Client: The target is a zinc finger CGNR domain-containing protein from Actinomycetes, with this sequence: MTTPTDPALEFPFLGGRPCLDFVATLGKRHATPVERIPDPAALARWITEAGLAAGDGPVPVAVRNLAEARSLREAVHRVLRAAMARREPEEADVALVNEVAARPDLAPQLGPRHWTARHPARAALATVARDAVLLVGGPLLERVKECGNPDCSLLFLDDSQARRRRWCSMERCGNLAKVAGYRSRNRAAAAP

My starting design is a 64-residue minibinder: GILKKIEKILDLIEDAFYAIDLALIAIDENSKEGKKIKKELRKIKKELFKAWQKLDKIYEKLKQ

Predicted structure:
Amino acid sequence: MTTPTDPALEFPFLGGRPCLDFVATLGKRHATPVERIPDPAALARWITEAGLAAGDGPVPVAVRNLAEARSLREAVHRVLRAAMARREPEEADVALVNEVAARPDLAPQLGPRHWTARHPARAALATVARDAVLLVGGPLLERVKECGNPDCSLLFLDDSQARRRRWCSMERCGNLAKVAGYRSRNRAAAAP
Amino acid sequence: GILKKIEKILDLIEDAFYAIDLALIAIDENSKEGKKIKKELRKIKKELFKAWQKLDKIYEKLKQ
């Protein structure tokens, strides 16, 4: 399992949902994008760190699983962005998300193993796609926001009591805004 | 064709991964014999995983 030496390749896990954490594997989307899953080992690491690993030891991830994951990631991202903007998502993106969501997913287990799956990488992607369907199609969509830092691009579920969270986290982006007066310029679609 | 045959081999090795994982769950980890068997199964899975990765690379080269 590959551990990144570049801090930019670390997974942020700040979205509050598996599908939001998955789309965050491409960072800084409005600038020079950072690909956090450049190879199958990186995807295996993401699956493990996300708590979606089935089986003992490293998750077997084929190159074709990585290609599929990247396609799904971008389809999920586009569907989320369209839904947040109250626009119709592209039919091809919806079809891909629905197709993956319909596959055998991670089966939850009581006991020391939390998941079982015949094909762990594919099942993890199916679980992520199902999460995207449930988020986009459910009442929590209205709580999904983009981080107020224009260089960040993270999507997160605002579960705060006041529904006024503006940053993916204070530690990552909120403090930058506080120090630099950045907050006044970062009115990403967090309205009202 | 050859790509489908290789893909089938990859799938069969993945079936072996799954079977080993089920065996690891079923084996009594509290016995000395069980701990030894689990250790050997993990070694076997590790070797199969190396072979699987190598075959996956061959598959990708042939797709080009």

Where does it sit?

Consultant: Its two helices cover target G55 to R64, mostly loop, and a second stretch from R113 to R122. Helix 1 brings acidic side chains toward the target's arginines, while binder F17, F49 and W52 gather around target P60. Both chains have a D56, so I specify which I mean. All structures and binding effects here are computed predictions, with no measurements behind them.

Client: What does I25D do? In helix 1, I25 rests against target R113.

Consultant: Predicted binding is stronger, and this variant becomes the template. D25 keeps the contact and adds a salt bridge, probably because a carboxylate complements arginine as isoleucine cannot. Binder D11 and E14 also pair with target R122, while E14 releases R64.

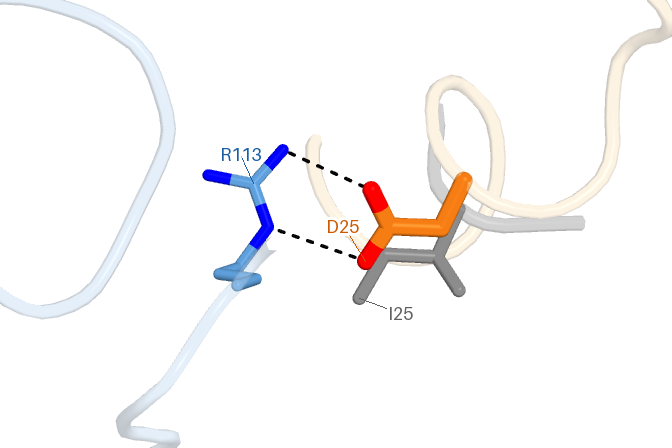
I25D beside target R113, with the old side chain gray, the new one orange and target residues blue. Throughout, dashed lines are the polar contacts of just the one model drawn; the text follows the consensus of the predictions, so the two can differ.

Client: How about L10E + D56V + Y59Q? L10 grazes target R64. In helix 2, binder D56 touches target A62 and hydrogen-bonds to the V63 backbone, and Y59 leans on R64.

Consultant: Predicted binding weakens, so the template stays. E10 only skims target A62 and R64, V56 meets P40, and Q59 meets V63. The backbone hydrogen bond and the bridges to target R122 disappear. Those losses may matter, though no single mutation can be blamed.

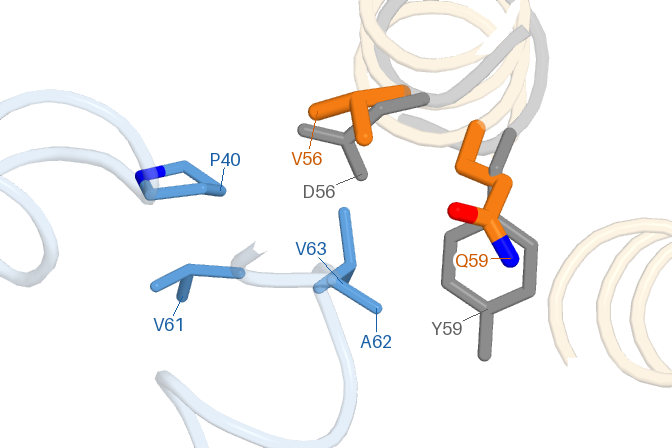
D56V and Y59Q near target P40, A62 and V63, with the old binder laid onto the new pose.

Client: And E7Q + D11Q + E14Y? E7 brushes target R64, D11 bridges R64 and R122 and touches H119, and E14 hydrogen-bonds to H119 and bridges R122.

Consultant: This gives weaker predicted binding and is dropped. Y14 lies against target P60, H119 and P120 and hydrogen-bonds to the P60 backbone, but Q7 and Q11 hardly engage. The new ring contacts apparently cannot make up for removing negative charge beside the arginines.

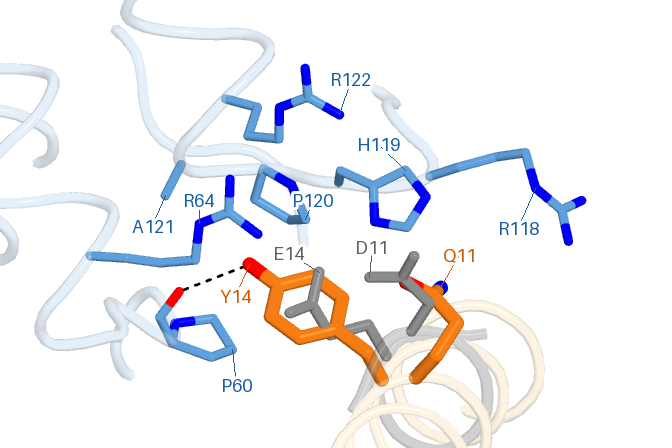
E14Y and D11Q among target P60, R64, H119, P120 and R122.

Client: What about D11E + R42Y + K45Y? D11 pairs with target R64 and R122. In helix 2, R42 forms a salt bridge with target D56, and K45 hydrogen-bonds to that residue's backbone.

Consultant: Predicted binding is far weaker, and the template stands. No reliable pose emerges, so new contacts are unknown. Replacing positive side chains with bulky rings beside an aspartate is a plausible cause, but D11E may contribute.

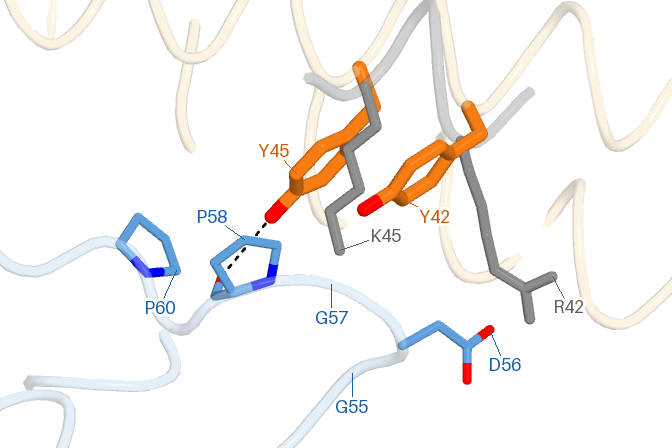
K45Y and R42Y by the target loop containing G55, D56 and P58.

Client: Take Y18V + D21H + R42T. Y18 lies against target A117 and R118. D21 touches target G55 and D56, hydrogen-bonding to the latter's backbone, and R42 bridges to that same aspartate.

Consultant: The variant is set aside, with much weaker predicted binding. Its placement is too uncertain to read contacts from. It may lose its hold on both target stretches at once, and threonine cannot replace the arginine's charge.

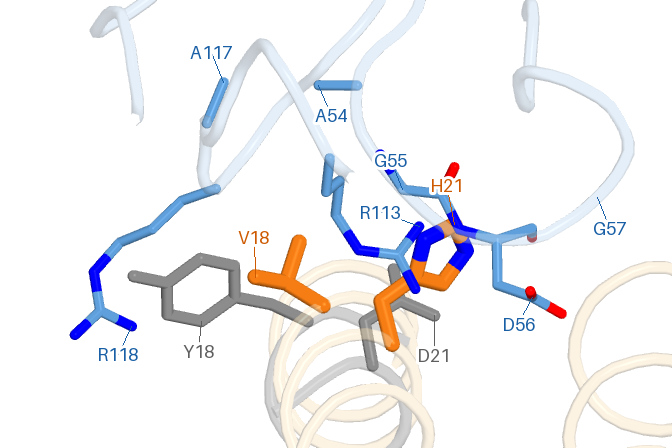
D21H and Y18V near target G55, D56, A117 and R118, with the variant laid onto the earlier design's pose.

Client: What happens with Y59V alone? That tyrosine rests on target R64.

Consultant: Predicted binding is essentially unchanged, and the template keeps Y59. Valine makes no lasting target contact, while binder E7 settles against R64 and binder D56 against target V63. The ring seems dispensable.

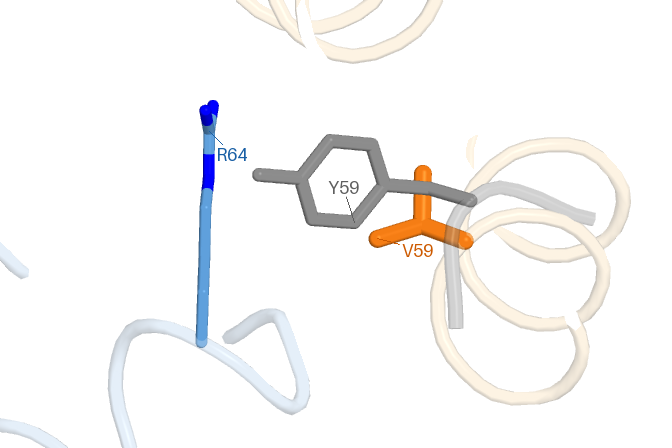
Y59V beside target R64.

Client: And W52I? In helix 2, W52 spreads across target P60, V61 and A62.

Consultant: Predicted binding becomes far weaker, so tryptophan stays. Of those residues, I52 reaches only A62, and binder D11, D21 and Y59 also lose contacts. Hydrophobicity alone looks insufficient: a short, branched side chain probably cannot cover this loop as a broad ring does.

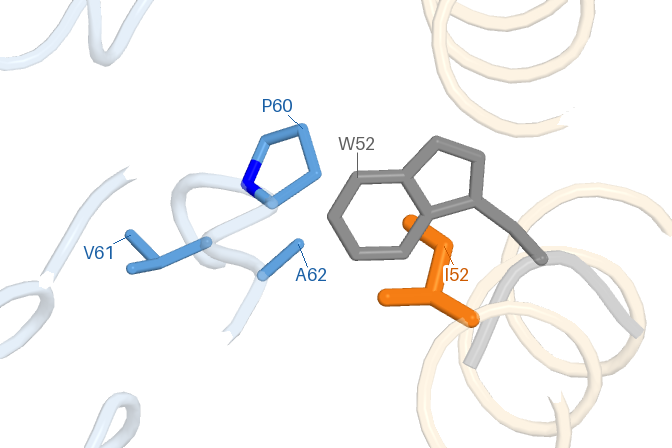
W52I against target P60, V61 and A62.

Client: What about L10F, where leucine only just reaches target R64?

Consultant: It makes little difference to predicted binding and is not kept. F10 sits against R64, but binder D11 loses its bridge to that arginine and E14 loosens against target H119. The gain and losses may cancel.

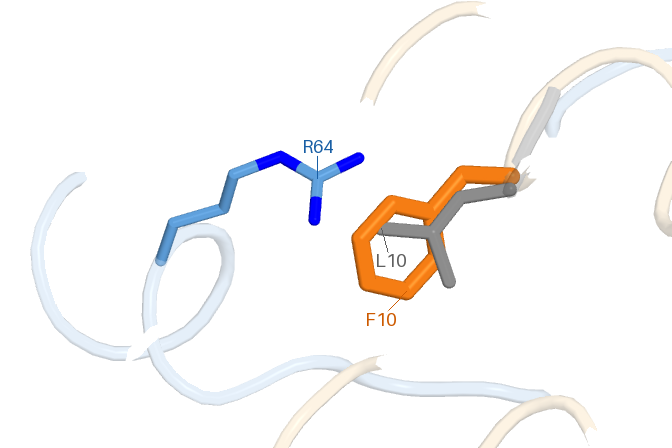
L10F next to target R64.

Client: How does D15E fare? In helix 1, D15 forms a salt bridge with target R118.

Consultant: Stronger predicted binding makes this the new template, carrying I25D + D15E. The contacts do not explain it: E15 gives up the bridge and merely brushes target R118 and H119. Glutamate generally suits helices better than aspartate, which might help.

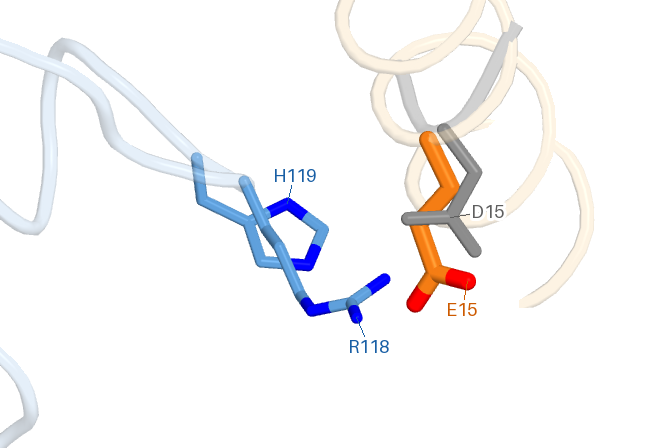
D15E near target R118 and H119.

Client: Consider D11V + F17L + Y18F. D11 bridges target R64 and R122, F17 touches P60, and Y18 covers A117 and R118.

Consultant: Predicted binding is much weaker, and none of these is carried forward. L17 and F18 retain their partners, but V11 loses its salt bridges, and binder E14 switches from target R122 to R64. The missing charge at 11 is the likeliest cause, though it is not isolated.

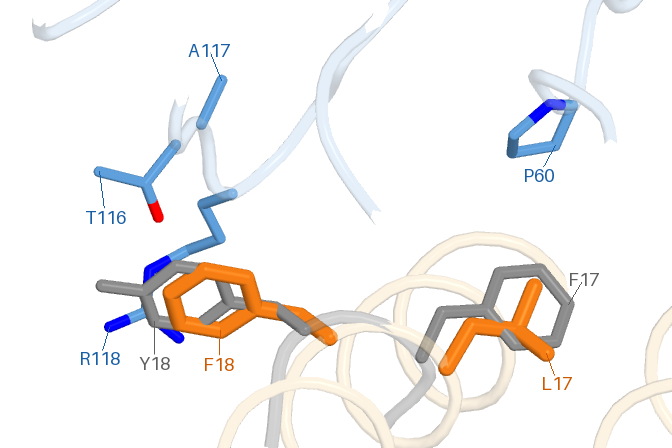
Y18F and F17L near target P60, A117 and R118.

Client: What if Y18L alone replaces the ring lying on target A117 and R118?

Consultant: Predicted binding holds about level, and the template retains Y18. Leucine contacts target T116 and R118, and binder E15 gains a hydrogen bond to H119, while D21, L24 and D25 lose some packing. An aromatic ring seems optional here.

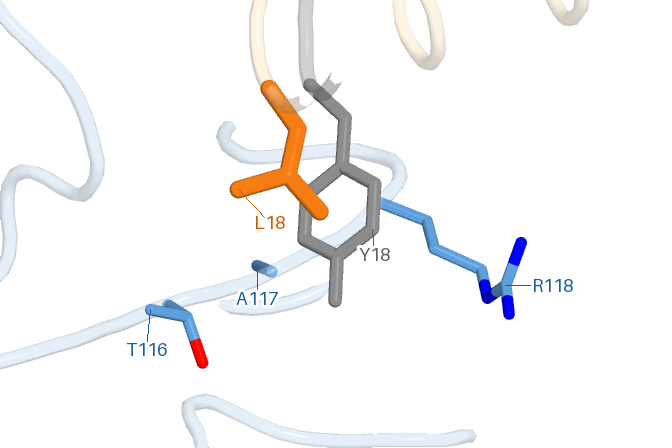
Y18L beside target T116, A117 and R118.

Client: And D11I + Y18I + D21P? D11 pairs with target R64 and R122, Y18 meets A117 and R118, and D21 hydrogen-bonds to the backbone of target D56.

Consultant: The result is far weaker predicted binding, so the template remains. There is no trustworthy pose to inspect. Isoleucine cannot form salt bridges, and proline may distort helix 1, but their effects cannot be separated.

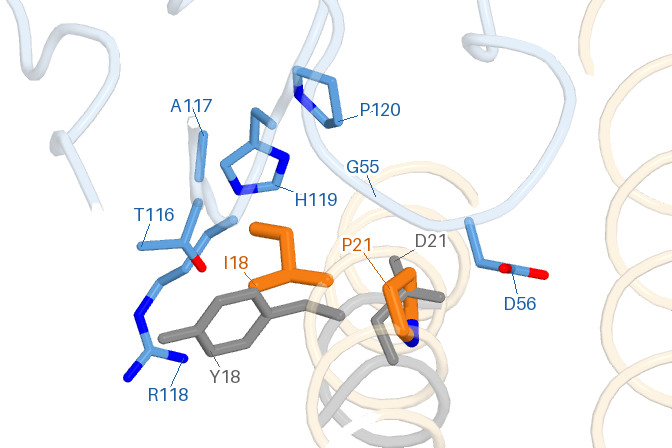
Y18I and D21P near target G55, D56, A117 and R118, with the variant laid onto the earlier design's pose.

Client: What does E14D do? E14 hydrogen-bonds to target H119 and bridges to R122.

Consultant: Predicted binding is far weaker, and glutamate stays. D14 keeps the H119 hydrogen bond but loses R122. The charge is identical and the side chain one methylene shorter, so reach probably matters.

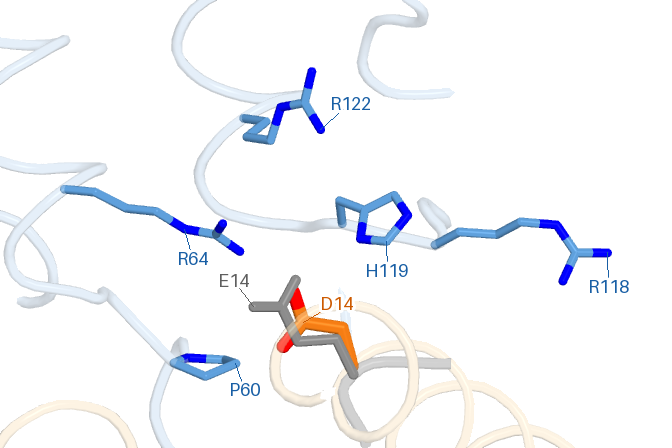
E14D among target R64, H119 and R122.

Client: How about L10Q + W52R + E60L? L10 skims target R64, W52 covers P60 to A62, and binder E60 touches target V63.

Consultant: Much weaker predicted binding leaves the template in place. Q10 hydrogen-bonds to target R64 and L60 still meets V63, but R52 only grazes the loop, and binder D56 loses its backbone hydrogen bond. Losing the ring at 52 is the likely problem, consistent with W52I.

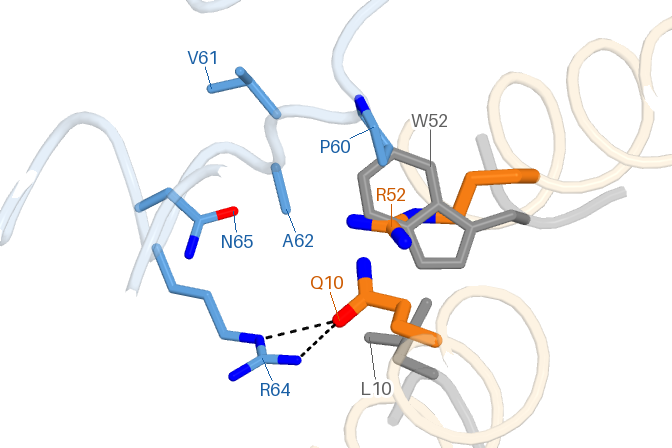
W52R and L10Q near target P60, V61, A62 and R64.

Client: And L10F + D25H + E60A? L10 brushes target R64, D25 bridges R113, and binder E60 rests on target V63.

Consultant: This variant is passed over, as predicted binding is far weaker. F10 contacts target A62 and R64, but H25 and A60 have no stable partners. Since L10F alone is about neutral on an earlier template, the lost R113 bridge, the lost V63 contact or both are probably responsible.

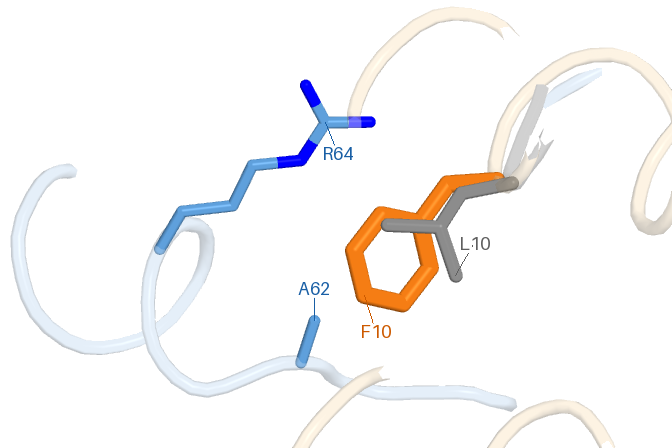
L10F beside target A62 and R64.

Client: What about L10Q + F17Q + W52F? L10 is just within reach of target R64, F17 lies on P60, and W52 spans P60, V61 and A62.

Consultant: Predicted binding strengthens, and this becomes the template. F52 preserves the loop coverage that isoleucine and arginine lose. Q10 hydrogen-bonds to target R64, as does the backbone of binder E7, while Q17 scarcely meets P60. Keeping a ring while adding polar contacts may explain the gain, but no mutation earns individual credit.

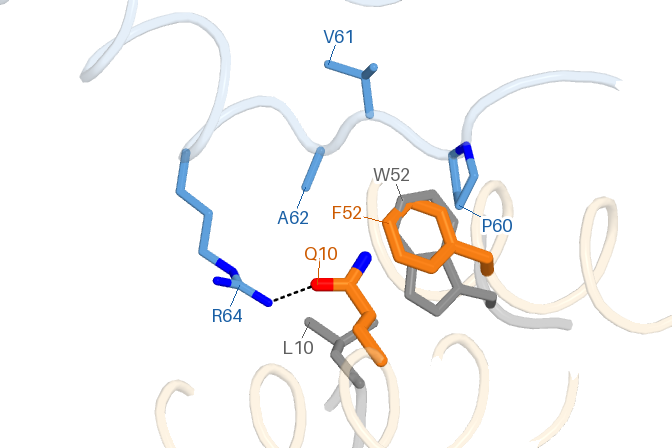
W52F and L10Q by target P60, V61, A62 and R64.

Client: Which design is best overall?

Consultant: That last variant, which differs from the start by L10Q + D15E + F17Q + I25D + W52F. Its predicted binding is far stronger than the starting design's, and its interface is modelled with confidence. Its sequence is: GILKKIEKIQDLIEEAQYAIDLALDAIDENSKEGKKIKKELRKIKKELFKAFQKLDKIYEKLKQ

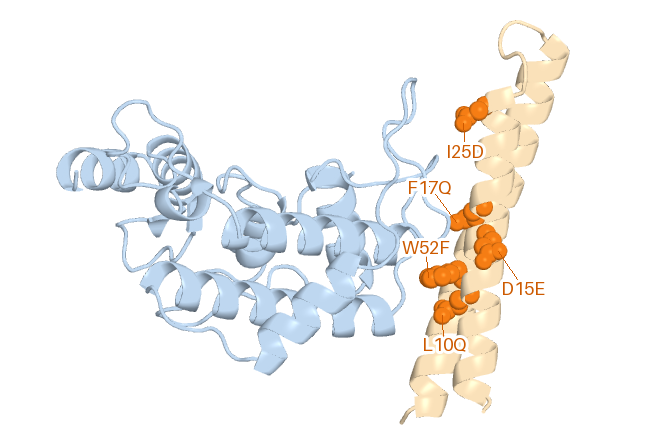
The final complex, with the target pale blue, the binder pale orange and side chains that differ from the start as orange spheres.

Client: So what does this target want from a binder?

Consultant: The predictions favor an acidic helix 1 facing the target's arginines: D11 toward R64 and R122, the full reach of E14 toward R122 and H119, and D25 toward R113. They also prefer glutamate to aspartate at binder position 15. On helix 2, they favor an aromatic ring at 52, alongside F49, over the target loop around P60.

Binder D21, R42 and K45 engage target D56, and binder D56 and E60 engage target V63. These look worth keeping, although they change only in combinations. There is more freedom at binder positions 10, 17, 18 and 59, with Q10 offering a hydrogen bond to target R64.

The predictions argue against shortening E14, removing acidic partners of the target's arginines, or replacing the ring at 52 with isoleucine or arginine. Proline within helix 1 is also a likely risk.